# Editing a minibinder against a Big-1 domain-containing protein

The target is a Big-1 domain-containing protein from Cytophagales.

Target sequence: MKKLINIFVIALLGAGFASCEKADPFVARVVSPVLLLVQGSDGILSNGMTTEPTVPSLIAADANVALKVLELDKTGILDYKVGIDSLPVTGVKITFKLRTGTVLKEVSTDTKGVATLSTTWASLGITAPKAGSSVKLTATGIYKDVTFSKYFIISGK

Starting binder: SEEVEKLQEELNRLFIRFHKEMQNAKSEEQLERIFMKYFQELEKRLEEVRKEGGSEEGEELQIIVFIYMQVFMDYFQEQLEKFKEQQDHQ

The two are predicted to dock like this:
Amino acid sequence: MKKLINIFVIALLGAGFASCEKADPFVARVVSPVLLLVQGSDGILSNGMTTEPTVPSLIAADANVALKVLELDKTGILDYKVGIDSLPVTGVKITFKLRTGTVLKEVSTDTKGVATLSTTWASLGITAPKAGSSVKLTATGIYKDVTFSKYFIISGK
Amino acid sequence: SEEVEKLQEELNRLFIRFHKEMQNAKSEEQLERIFMKYFQELEKRLEEVRKEGGSEEGEELQIIVFIYMQVFMDYFQEQLEKFKEQQDHQ
């Protein structure tokens, strides 16, 4: 494991080392390879950097929530003409779980980097959903050998 | 779109200012104060773009703000770690 990581890092640095990294404030460290956004029925995106996001889902339909997964290329951050590139992370398996650990579904991200959970309210433990009915969920995945997680709440609307 | 490109350039220029201020910080308290000042501006911008709701352009604008919120947070965390290492090293 450590040996493979060292070889991989050396190979990547050797390929691009001399040419491009002088102005990049993040070159020494990759802290988070992906940006995770949660989207409910109102179309509003949430990240939850400061508070756990709560997203609406219509009680008259199956419970529904989308996770959007983006990779960030920060190498141009100090050049205002270049900036940050974002690319959808496609084909990554997202595991949606109840906060208690029960796996609900595994969904791969599509060409826009989106994995959508659609399931009955009963499977979430809510047999008679009402406005304000809520359930705590977790979405997890692995990208470039880094495990990521997003905690969020679905609230009936 | 032209609105999306304008916002991206605006936030990129904001990061360049943030980066310069963070490099001049003399303490962890100063780092935190600088970060909170800029993050508050990003939150204000997020609220402005959210008024466009679920439109495709509105979603793109929100994504750009979240990109920069993530980048500001990541840079702040790296600067905090560097300061702690310097103090531990003496």
């Amino acid at each position: 494991m450590k040996k493979l990581i060292n070889i991989f890092v050396i190979a990547l640095l050797g390929a691009g080392f001399a040419s491009c990294e002088k102005a990049d404030p993040f070159v020494a460290r990759v802290v988070s390879p992906v940006l995770l956004l949660v989207q409910g029925s109102d179309g509003i995106l949430s990240n939850g950097m400061t508070t756990e996001p709560t997203v609406p889902s219509l009680i008259a339909a199956d419970a529904n929530v989308a996770l959007k997964v983006l990779e960030l290329d920060k190498t141009g951050i100090l050049d205002y003409k270049v900036g940050i590139d974002s690319l959808p992370v496609t084909g990554v398996k997202i595991t949606f779980k109840l906060r208690t650990g029960t796996v609900l579904k595994e969904v791969s991200t599509d060409t826009k980097g989106v994995a959508t959970l659609s399931t009955t309210w009963a499977s979430l433990g809510i047999t008679a959903p009402k406005a304000g009915s809520s359930v705590k969920l977790t979405a997890t995945g692995i990208y470039k050998d880094v495990t990521f997680s997003k905690y969020f709440i679905i609230s009936g609307k | 779109s032209e609105e999306v490109e304008k916002l991206q350039e605006e936030l990129n220029r904001l990061f360049i200012r943030f980066h310069k201020e963070m490099q001049n910080a003399k303490s962890e308290e100063q780092l935190e104060r600088i970060f909170m000042k800029y993050f508050q501006e990003l939150e204000k911008r997020l609220e402005e773009v959210r008024k466009e709701g679920g439109s495709e352009e509105g979603e793109e604008l929100q994504i750009i703000v979240f990109i920069y919120m993530q980048v500001f947070m990541d840079y702040f965390q790296e600067q905090l770690e560097k300061f702690k290492e310097q103090q531990d090293h003496q």

All structures and binding effects here are model estimates, untested by experiment.

## The target's P25, N47 and L78 loops

Q: Binder R13 rests on target Y80, H19 on target P25 and L78, and E78 on target F26. What do R13K, H19N and E78K do together?

A: Computed binding goes down sharply, and the binder shifts. K13 keeps Y80, but N19 only grazes L78, K78 has no lasting contact, and binder I16 loses L78. Reduced cover of these nonpolar loop residues may be responsible, though no edit is isolated.

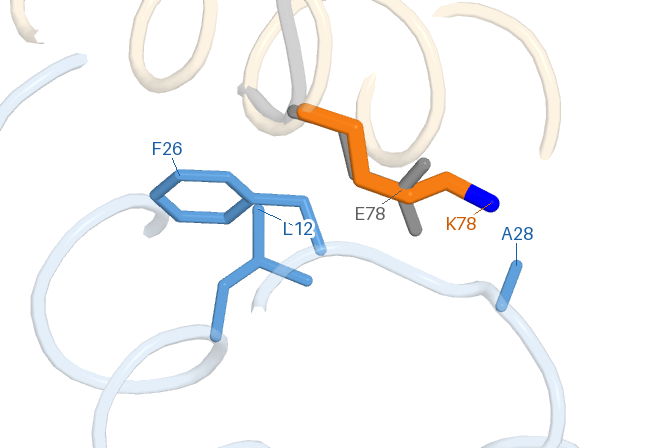
E78K near target L12, F26 and A28, with the old binder overlaid on the new pose; close-ups show old side chains gray, new ones orange and target residues blue. Each close-up shows one of several predicted models, with close polar atoms joined by dashes; the text follows the consensus of the predictions, so the two can differ.

Q: Binder F66 lies against target L37, L45, S46 and N47. How does F66N fare?

A: It is computed to be favorable and becomes the working design. N66 keeps L37 and hydrogen-bonds to N47, while the binder repositions and helix 2 gains contacts. A small amide probably suits this partly polar site better than a bulky ring.

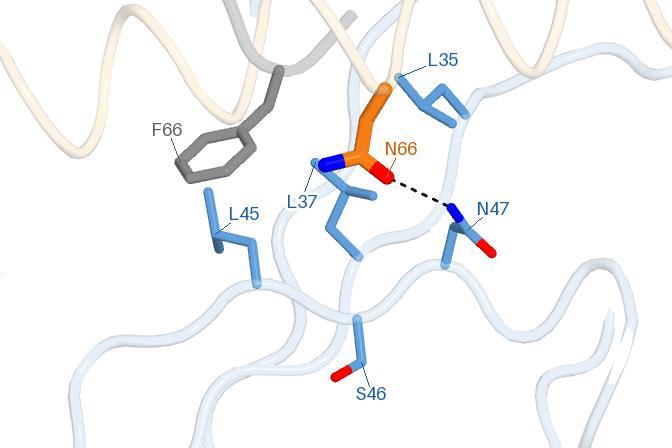
F66N with target L37, L45, S46 and N47.

Q: Binder H19 now touches target L78. What happens with H19Y?

A: Computed binding barely moves, so H19 stays. Tyrosine also meets L78, suggesting that either ring can cover this leucine.

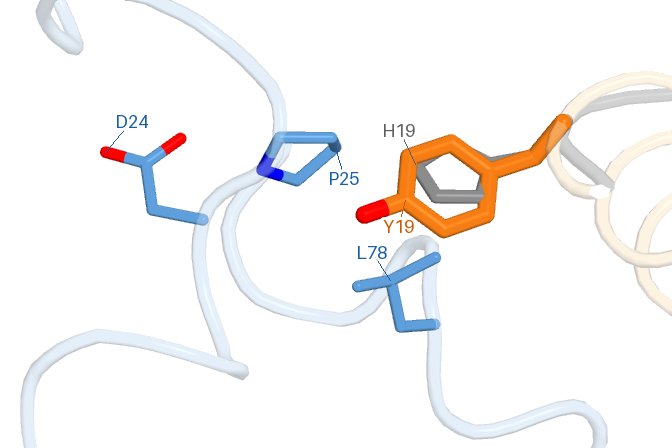
H19Y beside target P25 and L78.

## Helix 3 and its neighbors

Q: Binder D74 leans on target F26. What comes of D74E?

A: Computed binding holds level, and the edit is set aside. The longer acid keeps F26, reaches target P33 and forms a salt bridge with target K74. Contacts lost elsewhere may offset these gains.

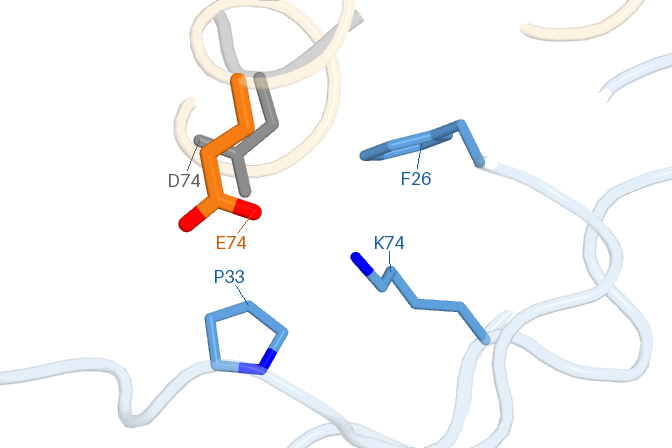
D74E among target F26, P33 and K74.

Q: Binder Q8 grazes target I84, I16 covers target L78 and Y80, and D74 meets target F26. How do Q8T, I16K and D74V fare?

A: The combination is computed to be unfavorable. The binder shifts, T8 makes no lasting contact, V74 only brushes target K74, and K16 keeps Y80 but loses L78. Putting a charge beside that leucine is a plausible cost, but the three effects cannot be separated.

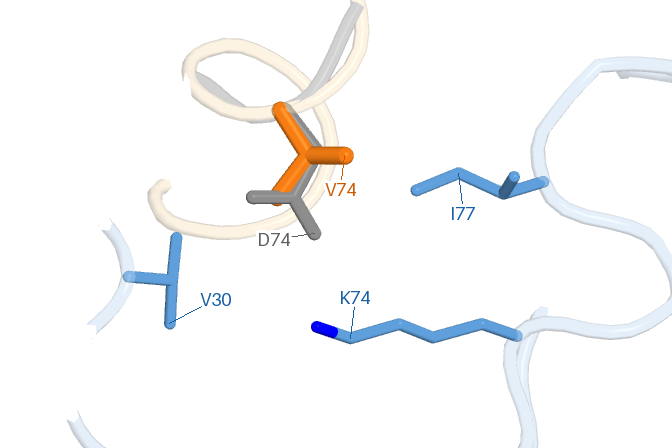
D74V near target V30, K74 and I77, with the old binder overlaid on the new pose.

Q: Binder F39 touches target M49 and T50, I67 meets target L35, L72, I84 and S86, and F76 touches target I7. What follows from F39N, I67F and F76L?

A: Computed binding goes down. N39 and L76 lose their partners, F67 keeps only L72 and I84, and in the shifted pose binder N66 loses its hydrogen bond to target N47. Lost packing or crowding by the new ring could each contribute.

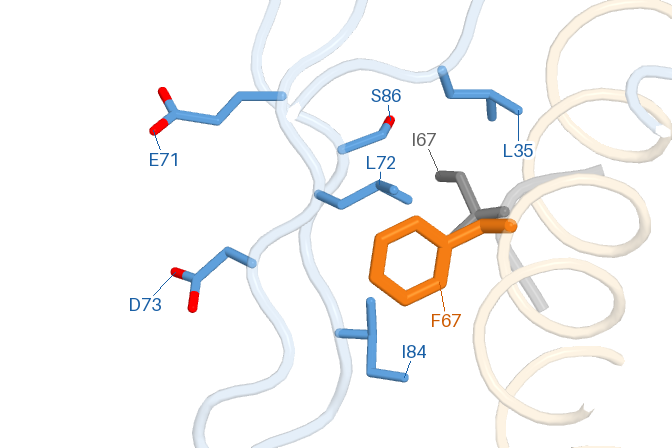
I67F with target L35, L72, I84 and S86.

Q: Binder I67 has those same partners, E78 skims target P25, F26 and R29, and Q79 has no lasting contact. What about I67S, E78Q and Q79E?

A: Computed binding goes up, making this the working design. S67 keeps L72 and hydrogen-bonds to S86. Q78 lies against target F26 and V27 and hydrogen-bonds to the backbone of P25 and V27, while E79 stays off the target. Unlike a charged glutamate, glutamine can donate hydrogen bonds to backbone carbonyls. Both new polar pairings may help, but neither is tested alone.

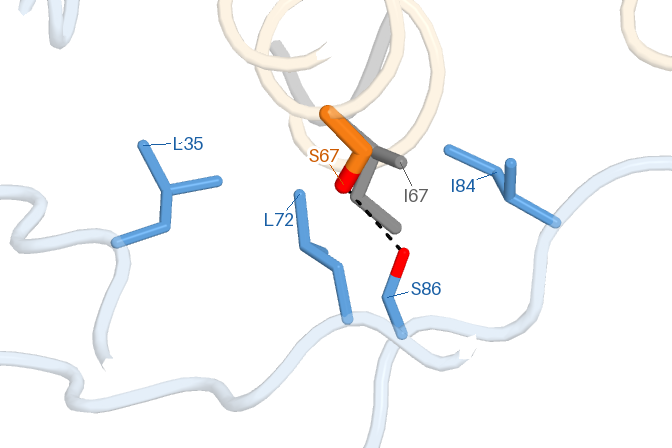
I67S with target L35, L72, I84 and S86.

## Around target Y80, F26 and K74

Q: Binder E9 rests on target Y80. What is the effect of E9T?

A: Computed binding is essentially unchanged, and E9 remains. Threonine loses Y80, a contact that seems dispensable, perhaps because other helix 1 residues still cover the ring.

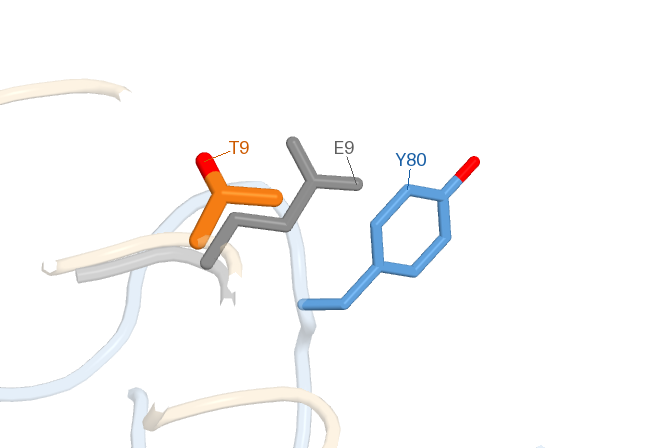
E9T beside target Y80.

Q: Binder Q78 bonds to the backbone of target P25 and V27 and touches F26 and V27. How does Q78F compare?

A: It is computed to be neutral, so Q78 stays. The ring lies against target P25, F26 and R29, and binder E81 gains a salt bridge with R29. These contacts may compensate for the lost hydrogen bonds.

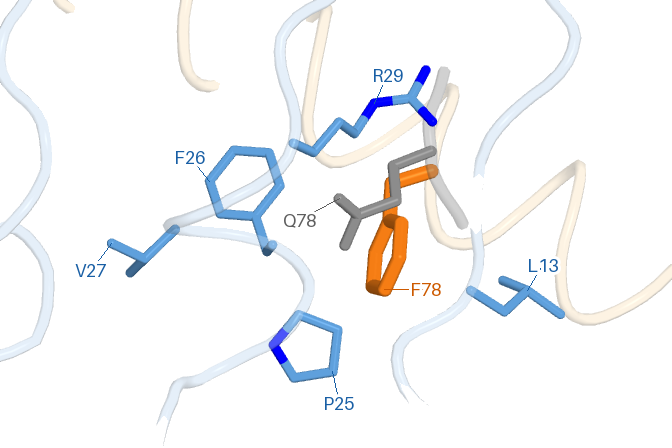
Q78F among target P25, F26, V27 and R29.

Q: Binder D74 now forms a salt bridge with target K74. What does D74E do in this setting?

A: Computed binding stays level, and the edit is dropped. Glutamate keeps the bridge and adds target V31, so either acid apparently fits.

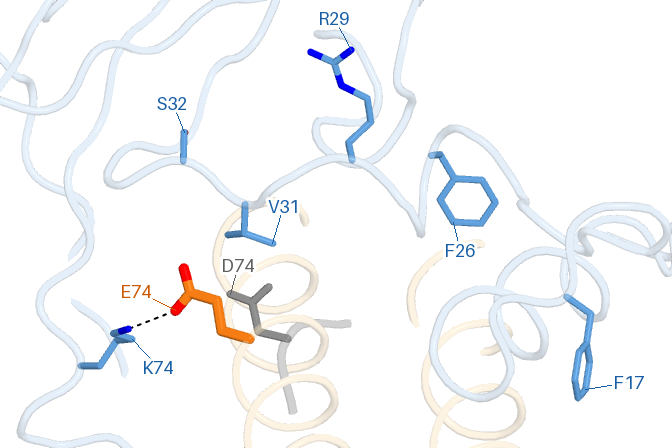
D74E near target F26, V31 and K74.

Q: Binder E9 and R13 touch target Y80, while D74 pairs with target K74. What results from E9D, R13D and D74T?

A: There is little change in computed binding, and none is kept. D9 only brushes Y80, while D13 and T74 have no lasting contacts. Neither these Y80 contacts nor the salt bridge appears essential.

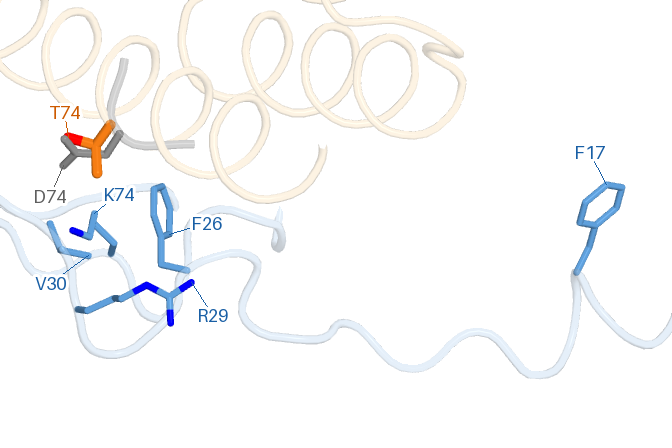
D74T near target F26, V30 and K74.

Q: Binder L46 touches target N47, D74 pairs with target K74, and K84 has no steady partner. How do L46F, D74A and K84R fare?

A: They are computed to be neutral together and are left behind. F46 spans target S46 and N47, A74 skims target F26 and V30, and R84 stays free. The salt bridge again looks optional, perhaps because water competes for exposed charges.

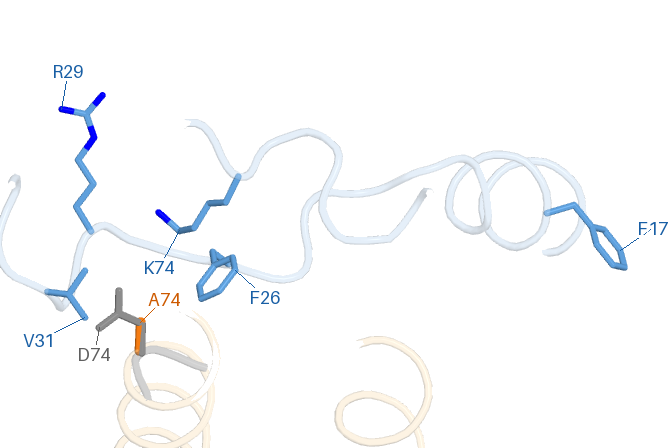
D74A near target F26, V31 and K74.

## The target's I44–M49 loop

Q: Binder L46 meets target N47, R50 touches target I44 and bonds to the L45 backbone, and F76 now has no steady partner. What happens with L46F, R50M and F76L?

A: Computed binding holds steady, and the working design stands. F46 adds target S46, M50 keeps I44 without the hydrogen bond, and L76 stays free. Added packing may replace that bond, or it may matter little.

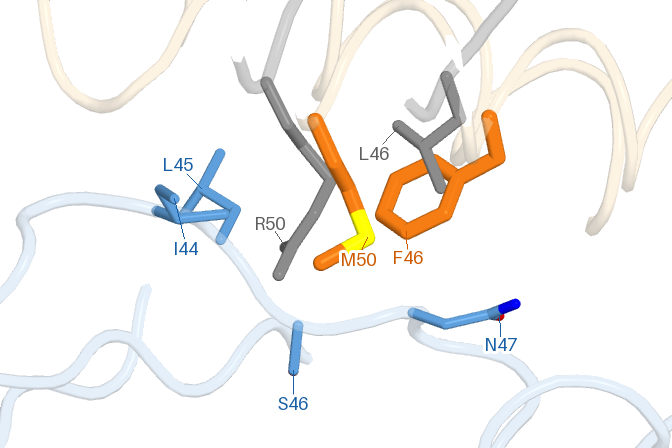
L46F and R50M along target I44, L45, S46 and N47.

Q: Binder L46 rests on target N47. What does L46Q do?

A: Computed binding hardly changes, so L46 remains. Glutamine also touches N47, suggesting that this position accepts polar and nonpolar side chains.

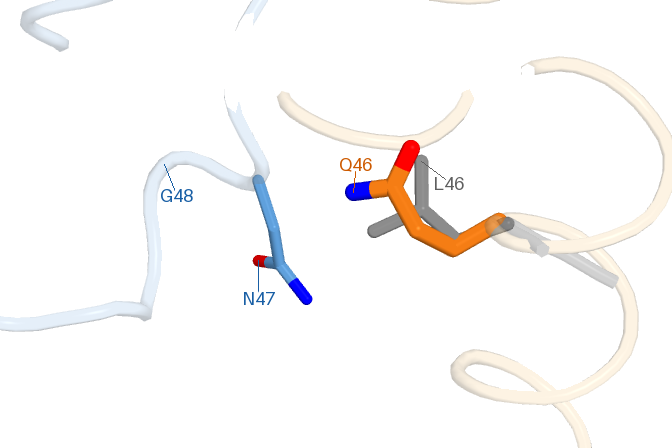
L46Q beside target N47 and G48.

Q: Binder E32 has no lasting contact, N66 touches target L37 and bonds to the backbone of target S46 and G48, and M73 meets target M49. What about E32I, N66T and M73W?

A: The set is computed to be strongly unfavorable. I32 stays off the target, W73 keeps M49, and T66 touches L37 and N47 but loses both backbone bonds. Threonine may be too short to make them, though tryptophan's bulk or the E32I edit could also matter.

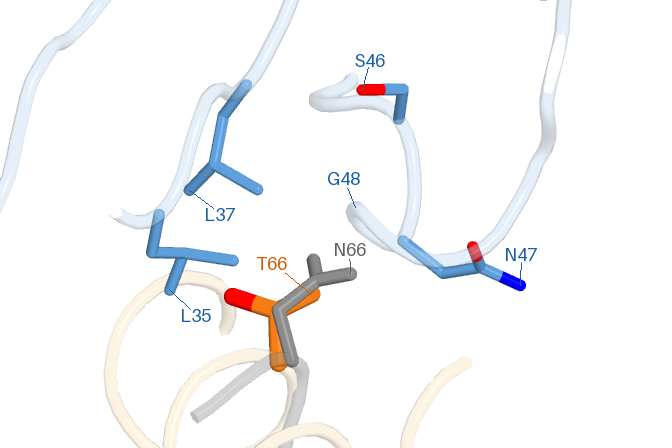
N66T with target L37, S46, N47 and G48.

## What the target wants

The best design carries F66N, I67S, E78Q and Q79E, and its computed binding is far above the starting binder's.

Final binder: SEEVEKLQEELNRLFIRFHKEMQNAKSEEQLERIFMKYFQELEKRLEEVRKEGGSEEGEELQIIVNSYMQVFMDYFQQELEKFKEQQDHQ

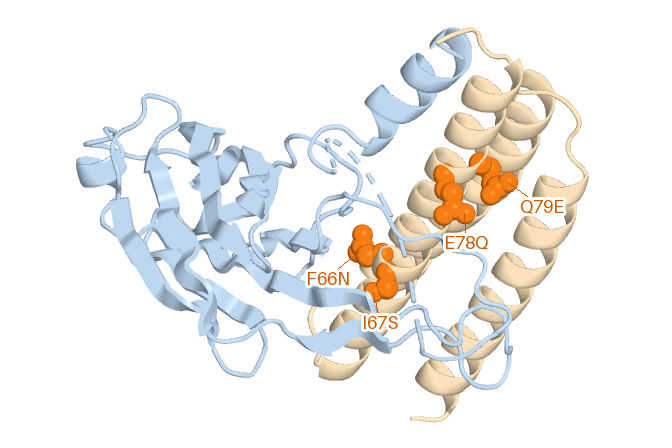
The final complex, target pale blue and binder pale orange, with side chains that differ from the start as orange spheres.

The predictions favor polar side chains on helix 3 within a largely nonpolar interface. The clearest preference is for asparagine over phenylalanine at binder position 66, beside the target's S46–G48 backbone. Serine at 67, facing target S86, and glutamine at 78, facing target P25–V27, are supported only as part of a group, and phenylalanine does about as well at 78.

Around them, binder F15, I16 and H19 cover target L78, V71 and Y75 meet target F26, and F39, M69 and M73 meet target M49. Binder N12 bonds to the backbone of target I77 and Y80, and E59 pairs with target K68. Many of these are never varied.

Binder positions 9, 13, 46, 50 and 74 tolerate the substitutions tried in the later designs, and an extra salt bridge brings no computed gain. The predictions argue against combinations that uncover target L78, remove the binder's F39 packing or break N66's hydrogen bonds, although each warning rests on several simultaneous edits.